Designing an antibody against the cereblon CULT domain

The starting design is an antibody Fv, a paired VH and VL, that sits on a surface made mostly of loops in the CULT domain of zebrafish cereblon. All structures and binding effects described here are computed, and none has been measured.

Target sequence: CTSLCCKQCQDTEITSKNEIFSLSLYGPMAAYVNPHGYVHETLTVYKASNLNLIGRPSTLHSWFPGYAWTIAQCRTCSSHMGWKFSAVKKDLSPPRFWGLTRSALLPTI

Starting design: VH: EVQLVQSGAEVKKPGESLKISCKGSGYTFAYYNIGWVRQMPGKGLEWMGMIDTEESETYYSEKFKVQVTISADKSISTAYLQWSSLKASDTAMYYCARRVVSGNGLRDYWGQGTLVTVSS VL: DIVMTQTPLSLSVTPGQPASISCRSSQSLLYSPGVSSLHWYLQKPGQSPQLLIYELSNRASGVPDRFSGSGSGTDFTLKISRVEAEDVGVYYCMQSLELPRTFGQGTKVEIK

In silico complex, binder last:
Amino acid sequence: CTSLCCKQCQDTEITSKNEIFSLSLYGPMAAYVNPHGYVHETLTVYKASNLNLIGRPSTLHSWFPGYAWTIAQCRTCSSHMGWKFSAVKKDLSPPRFWGLTRSALLPTI
Amino acid sequence: EVQLVQSGAEVKKPGESLKISCKGSGYTFAYYNIGWVRQMPGKGLEWMGMIDTEESETYYSEKFKVQVTISADKSISTAYLQWSSLKASDTAMYYCARRVVSGNGLRDYWGQGTLVTVSS
Amino acid sequence: DIVMTQTPLSLSVTPGQPASISCRSSQSLLYSPGVSSLHWYLQKPGQSPQLLIYELSNRASGVPDRFSGSGSGTDFTLKISRVEAEDVGVYYCMQSLELPRTFGQGTKVEIK
Repeated sequence: CTSLCCKQCQDTEITSKNEIFSLSLYGPMAAYVNPHGYVHETLTVYKASNLNLIGRPSTLHSWFPGYAWTIAQCRTCSSHMGWKFSAVKKDLSPPRFWGLTRSALLPTI
Repeated sequence: EVQLVQSGAEVKKPGESLKISCKGSGYTFAYYNIGWVRQMPGKGLEWMGMIDTEESETYYSEKFKVQVTISADKSISTAYLQWSSLKASDTAMYYCARRVVSGNGLRDYWGQGTLVTVSS
Repeated sequence: DIVMTQTPLSLSVTPGQPASISCRSSQSLLYSPGVSSLHWYLQKPGQSPQLLIYELSNRASGVPDRFSGSGSGTDFTLKISRVEAEDVGVYYCMQSLELPRTFGQGTKVEIK
């Protein structure tokens, strides 16, 4: 089984292990610190589903230079799942990816 | 291993059409943009344009905008560059390229090139 | 379009000697504080271009430390501390700040 699901819902499929890729030098999962000092172990994947995007894309405090983030929540239960990252610098590739919080996914990876 | 493999050399006459290809392997093609670069014999590199392979959105250098069409078929992991009517001045080497995101050990991947010769 | 101008266009170097290539852009390539969208490529004879230096001064994977990039705003320099036979080819600067991406004219480096 390659599915990674919302931990709270347990059966809402968010992504799969086949979508994992390394954007960071430290691999596909790395710890990132938000402006309030909280640490998020964040998994980068090419594609995710069953998420609602909250608000408009923002570059403020983005962990990935050239990418704007948009908050992503589980469509079923509204749990915070991570962020969609969209290239604002047009020549960036990949042009889109997702950063998903490790603690929000099941099974644990 | 990421590879971009281009179609073979072409010899054409003025006025003929041509479509050359760039097939990506070793990665999920739809997740990365593909760009095209021209190099005329004995000349430098010229960026022609690129395509967002998932959404098929194209961006062209103004010089090439009406001269070529860039397209992709993500179901077969292939990008294309095509001319409806070749001119002798289209004689050149054509490269496709894929760029990985900067700031993380950035790597460009380039095809081997396709030589297009247009002569009477 | 951002115009990239390289000098010199040709350079003949005795092996073991330094080489320096300049690139000037028609506008600033600064993307954010400390990040310039200026890259250097080497095209060896008969080969596809290869990335040498990205974002002003970062060496691409596998590039020897004899290659270094520097500059500011609109003026950029690639230096080779000691030229070796394998370094022959044409060097290009390229900007990726805006589309279309644009290359300099190229600098051909030869061994005397």

Numbering is sequential along each chain. Antibody residues are marked VH or VL, and unmarked residues belong to the target.

VH Tyr31 and VH Tyr32 lie against Tyr46, with the former also hydrogen bonding to Glu19. An acidic cluster of VH Asp52, VH Glu54 and VH Glu55 forms salt bridges with Arg96. Both chains grip the loop from Lys89 to Pro94, where VL Arg101 pairs with Asp91. This design serves as the current lead until a variant outranks it.

1. Alanine in place of VH Glu55, with glycine in place of VH Asn104, is predicted to diminish binding. The glutamate rests against Arg96 and pairs with its charge, whereas the asparagine only grazes Ser22 and Leu25. The variant has no reliable pose. Losing the salt bridge is a plausible cost, though the edits cannot be separated.

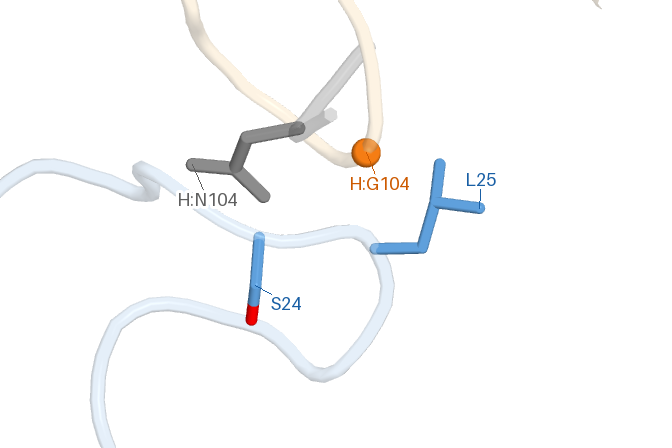
Glycine in place of VH Asn104 near Ser24 and Leu25, with the old binder overlaid on the new pose (old side chain gray, new orange, target residues blue). Dashes in these pictures mark polar contacts in a single prediction; the description keeps to bonds found in a majority of the models.

2. With tyrosine in place of VH Met50 and isoleucine in place of VH Asn104, predicted affinity increases. Methionine touches Lys90 and Asp91, while the tyrosine settles on Asp91. The isoleucine turns a glancing polar contact into hydrophobic packing on Leu23. Elsewhere, VH Asn33 gains contact with Ser93, and VL Arg101 hydrogen bonds to the Lys90 backbone. Either edit could be responsible, and both enter the current lead.

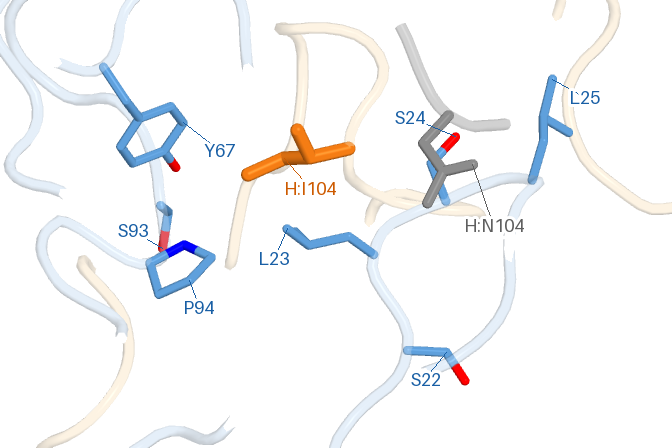
Isoleucine in place of VH Asn104, with Ser22 through Leu25, Tyr67, Ser93 and Pro94.

3. Glycine in place of VH Tyr31, plus aspartate in place of VH Glu54, is far inferior by the score. Glycine removes the side chain that bonds to Glu19 and lies against Tyr46 and Lys47. Aspartate keeps its charge but may be too short to reach Arg96. With no dependable pose, both explanations are inferences.

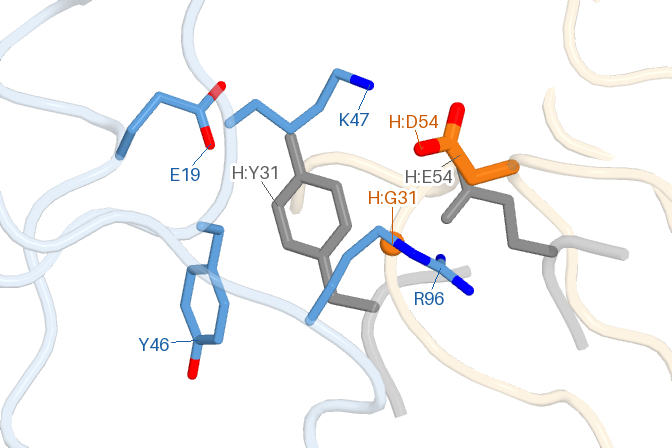
Glycine in place of VH Tyr31 and aspartate in place of VH Glu54, with Glu19, Tyr46, Lys47 and Arg96.

4. Pairing glycine in place of VH Tyr31 with glutamate in place of VH Asp52 sharply decreases predicted affinity. The same aromatic ring is gone, and a longer acid may fit poorly where aspartate meets Arg96. The new contacts are uncertain.

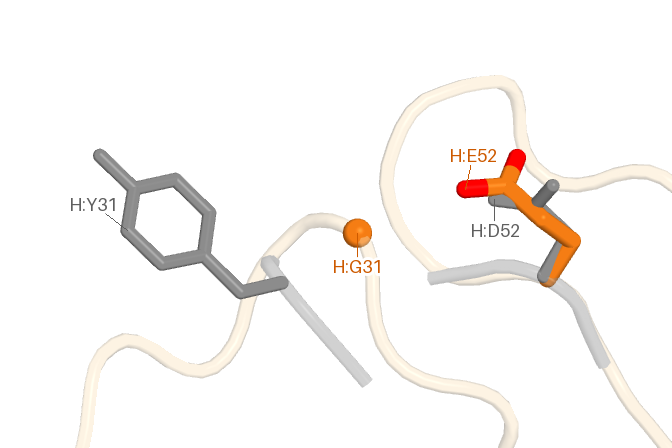
Glycine in place of VH Tyr31 and glutamate in place of VH Asp52, with the old binder overlaid on the new pose.

5. Glycine in place of both VH Tyr31 and VH Ile104 is predicted to diminish binding greatly. The edits remove side chains that meet Tyr46 and Leu23, respectively, and no convincing pose emerges. Suspicion grows around the missing tyrosine, although that edit has not appeared alone.

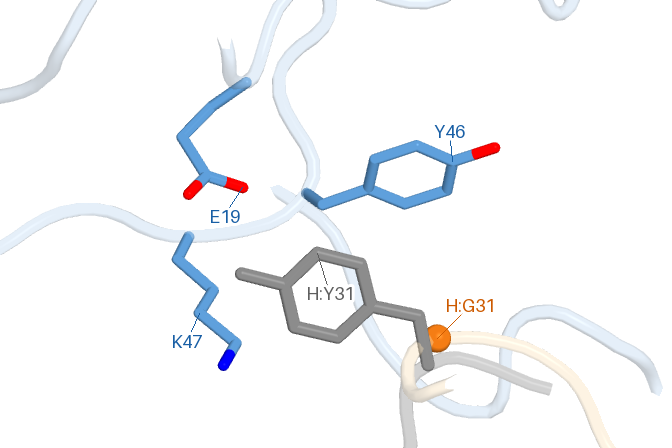
Glycine in place of VH Tyr31, with Glu19, Tyr46 and Lys47.

6. A design with glycine in place of VH Ile104 and leucine in place of VL Tyr31 is markedly inferior by the score. Besides giving up the isoleucine on Leu23, it loses a flat ring lying against Gly66 and Lys89. Branched leucine may cover that surface poorly, but the pose is too uncertain to tell.

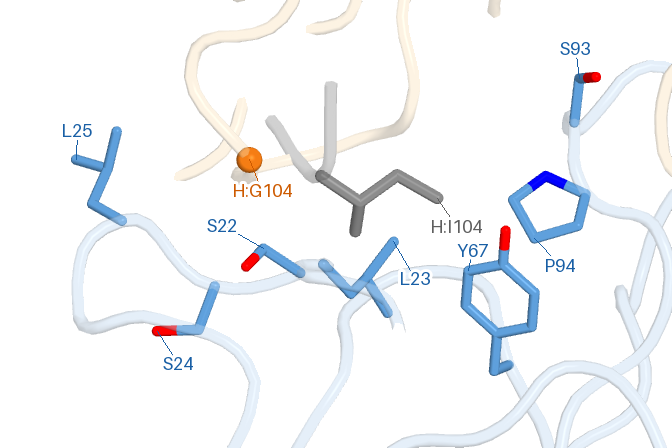
Glycine in place of VH Ile104, with Ser22 through Leu25, Tyr67, Ser93 and Pro94.

7. Asparagine in place of VH Asp52 decreases predicted affinity steeply. The amide is about the same size as the acid but cannot form its salt bridge with Arg96. Although the variant cannot be placed with confidence, this single edit suggests that the charge matters.

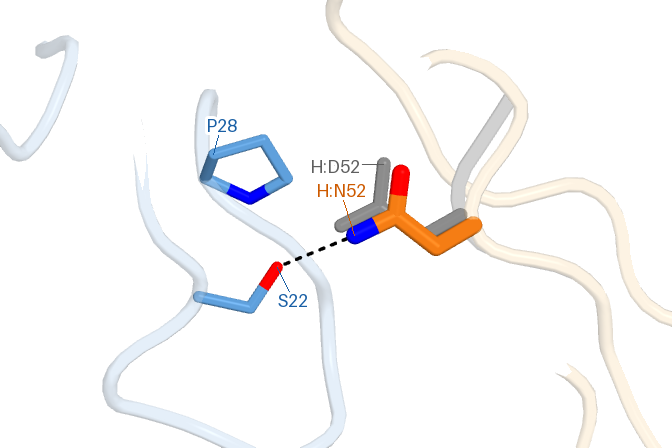
Asparagine in place of VH Asp52, with Ser22 and Pro28 and the old binder overlaid on the new pose.

8. Asparagine in place of VH Gly103 leaves predicted affinity about the same. Where glycine skims Ser24, asparagine rests on Leu25. Neighboring VH Val101 gains contact with Ser93 and Pro94 as VH Tyr32 loses it, so gains and losses may cancel. The edit is not kept.

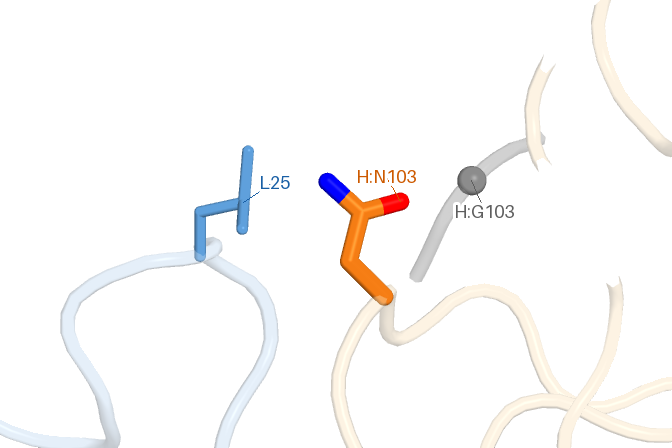
Asparagine in place of VH Gly103 beside Leu25, with the old binder overlaid on the new pose.

9. Tryptophan in place of VH Asn33 is predicted to diminish binding severely. The small asparagine hydrogen bonds to the Leu92 backbone and nestles against Ser93. A bulky indole probably cannot fit so close to the loop, though there is no trustworthy pose to confirm it.

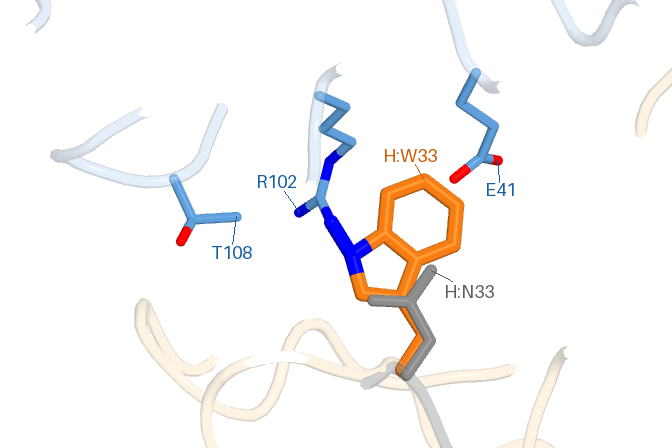
Tryptophan in place of VH Asn33, with Glu41, Arg102 and Thr108 and the old binder overlaid on the new pose.

10. Aspartate in place of VL Tyr31, together with histidine in place of VL Leu99, is inferior by the score. Aspartate trades the ring's packing on Gly66 and Lys89 for a salt bridge to Lys89, while histidine touches Lys90 as leucine does. An exposed charge pair may not repay the lost packing, but VH Tyr32 and VH Asn33 also lose contacts.

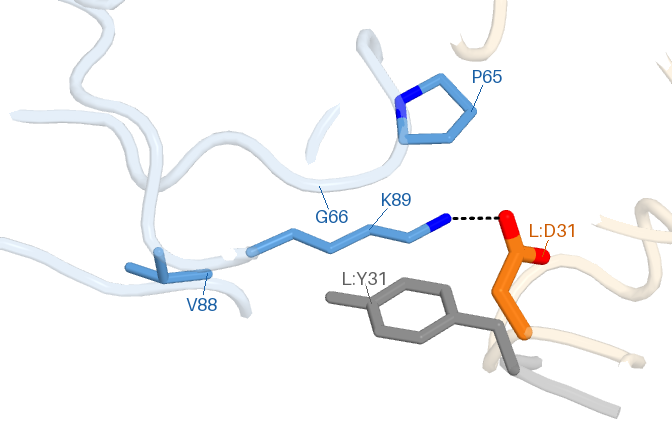
Aspartate in place of VL Tyr31, with Pro65, Gly66, Val88 and Lys89.

11. Histidine in place of VH Tyr32 is predicted to boost binding. It preserves the hydrogen bond to Tyr46 and the packing on Tyr46 and Pro94, while the contact with Ser93 becomes a hydrogen bond. A smaller ring with two nitrogens seems well suited to these hydroxyl partners. The edit joins the current lead.

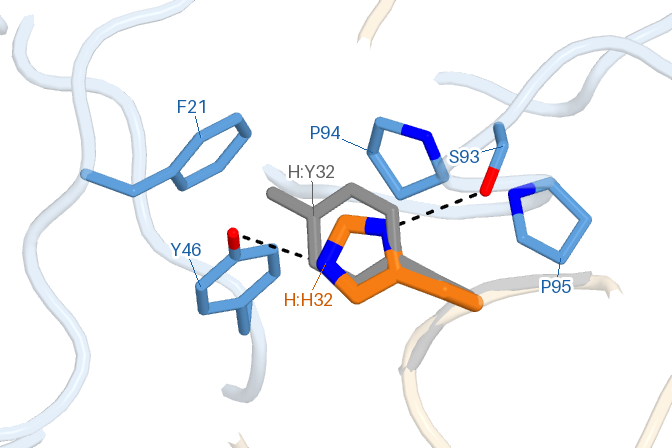
Histidine in place of VH Tyr32, with Phe21, Tyr46, Ser93, Pro94 and Pro95.

12. With threonine in place of VH Arg99 and glycine in place of VH Ile104, predicted affinity increases slightly. Arginine and threonine each just brush Ser93. The isoleucine by now only skims Ser24 and Leu25, and glycine grazes Leu23, so the contacts do not explain the gain. Both edits are carried forward. Tolerance of glycine here suggests that its partner edits caused most of the earlier losses.

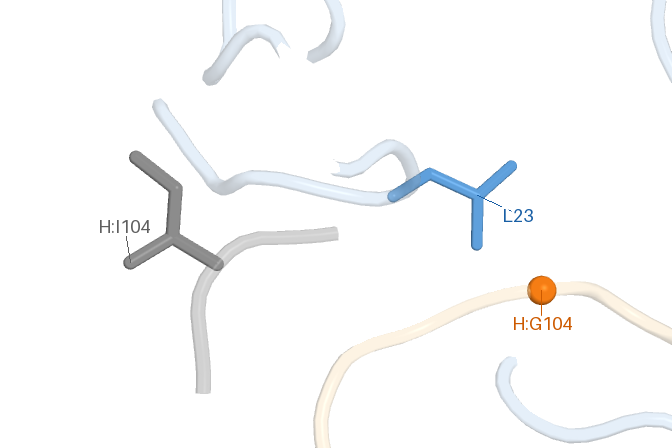
Glycine in place of VH Ile104 beside Leu23, with the old binder overlaid on the new pose.

13. Methionine in place of VH Tyr31 and tryptophan in place of VL Tyr31 give a design that is far inferior by the score. Methionine still lies against Tyr46 and Lys47 but loses the hydrogen bond to Glu19. Tryptophan keeps Gly66 and Lys89 and adds Val88. Meanwhile, VH Glu54 loses a salt bridge to Lys47, and VL Val35 leaves Pro65. The missing polar contacts may outweigh the added packing, though neither edit is isolated.

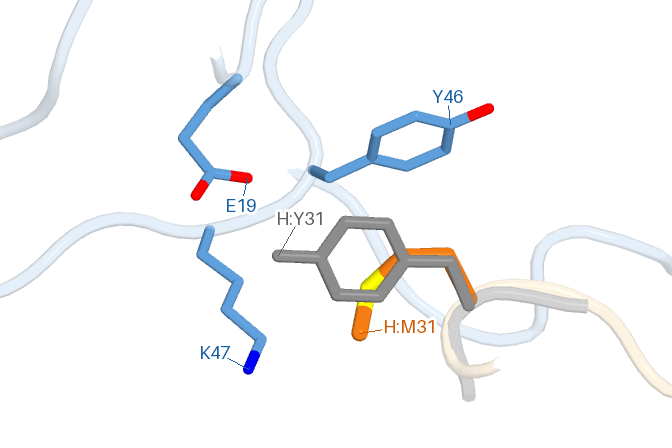
Methionine in place of VH Tyr31, with Glu19, Tyr46 and Lys47.

14. Proline in place of VL Arg101 is predicted to diminish binding. Arginine holds Asp91 through a salt bridge, packing and a hydrogen bond to its backbone, whereas proline hardly reaches it. VL Tyr31 also slips off Gly66 and Lys89, suggesting that the arginine helps seat the wider VL surface.

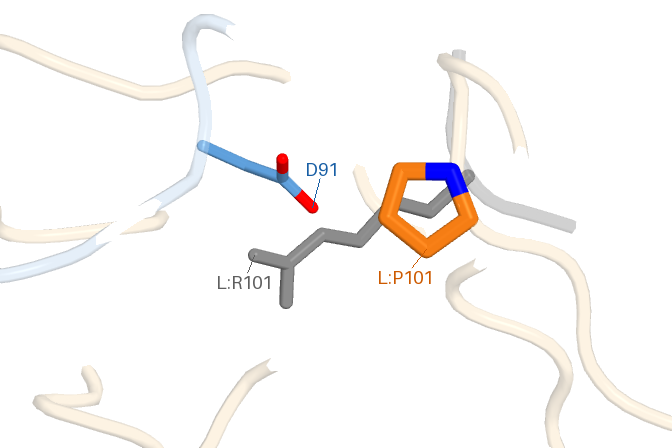
Proline in place of VL Arg101 beside Asp91.

15. When glycine in place of VH Tyr31 accompanies glutamate in place of VH Gly105, predicted affinity decreases sharply. The ring serving Glu19, Tyr46 and Lys47 is removed again, and a charge appears where glycine grazes hydrophobic Leu23. Either could hurt, and the resulting pose is unresolved.

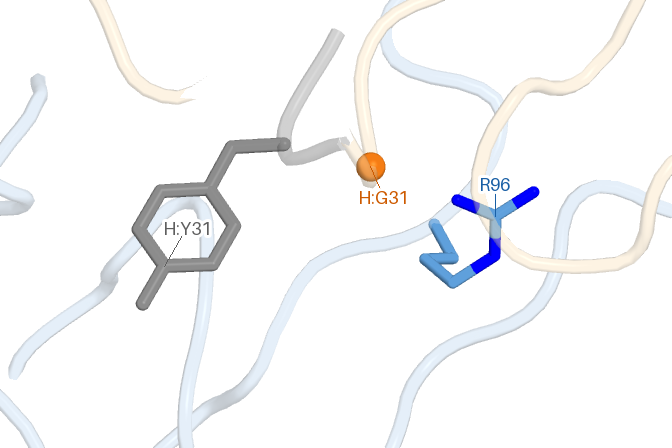
Glycine in place of VH Tyr31, with Arg96 and the old binder overlaid on the new pose.

16. Asparagine in place of VH His32, combined with alanine in place of VH Glu54, is predicted to diminish binding greatly. Asparagine retains the hydrogen bonds to Tyr46 and Ser93 but no longer packs against Tyr46. Alanine gives up the salt bridges to Lys47 and Arg96, and VH Tyr31 loses its bond to Glu19. The loss of both ring and charge may contribute.

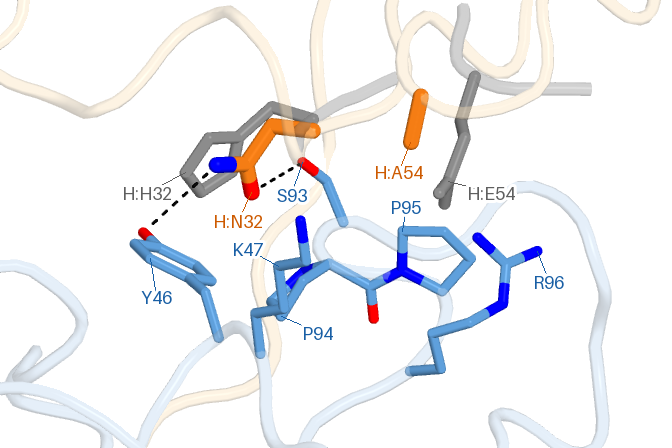
Asparagine in place of VH His32 and alanine in place of VH Glu54, with Tyr46, Lys47 and Ser93 through Arg96.

The best overall is design 12, which differs from the start by VH His32, VH Tyr50, VH Thr99 and VH Gly104. It is far superior to the start by the score, and its interface is predicted with moderate confidence.

Final design: VH: EVQLVQSGAEVKKPGESLKISCKGSGYTFAYHNIGWVRQMPGKGLEWMGYIDTEESETYYSEKFKVQVTISADKSISTAYLQWSSLKASDTAMYYCARTVVSGGGLRDYWGQGTLVTVSS VL: DIVMTQTPLSLSVTPGQPASISCRSSQSLLYSPGVSSLHWYLQKPGQSPQLLIYELSNRASGVPDRFSGSGSGTDFTLKISRVEAEDVGVYYCMQSLELPRTFGQGTKVEIK

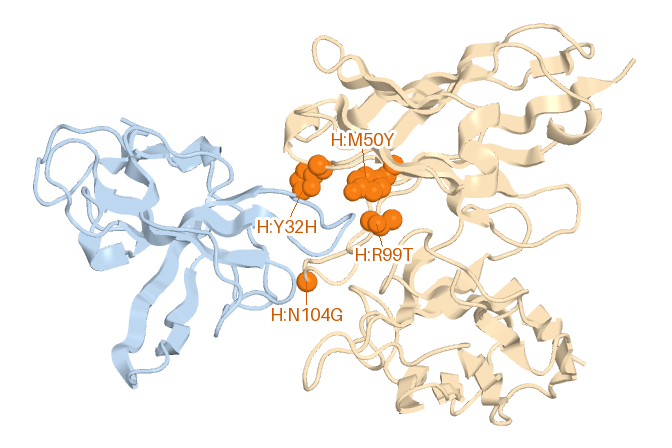
The whole final complex, with the target pale blue, the binder pale orange and side chains that differ from the start as orange spheres.

For this target, the predictions favor an acidic cluster facing Arg96 and Lys47, made of VH Asp52, VH Glu54 and VH Glu55, with the clearest evidence for the aspartate. Around Tyr46 they favor rings that also hydrogen bond, namely VH Tyr31 and VH His32. Along the Lys89 loop they prefer VL Tyr31 for packing, compact VH Asn33 against the backbone, and positively charged VL Arg101 on Asp91, probably helped by VH Tyr50.

VH positions 99, 103 and 104 appear more forgiving. The edits to avoid, as modelled, are those that neutralize the acidic cluster, replace either chain's Tyr31, crowd VH position 33 or remove the arginine facing Asp91.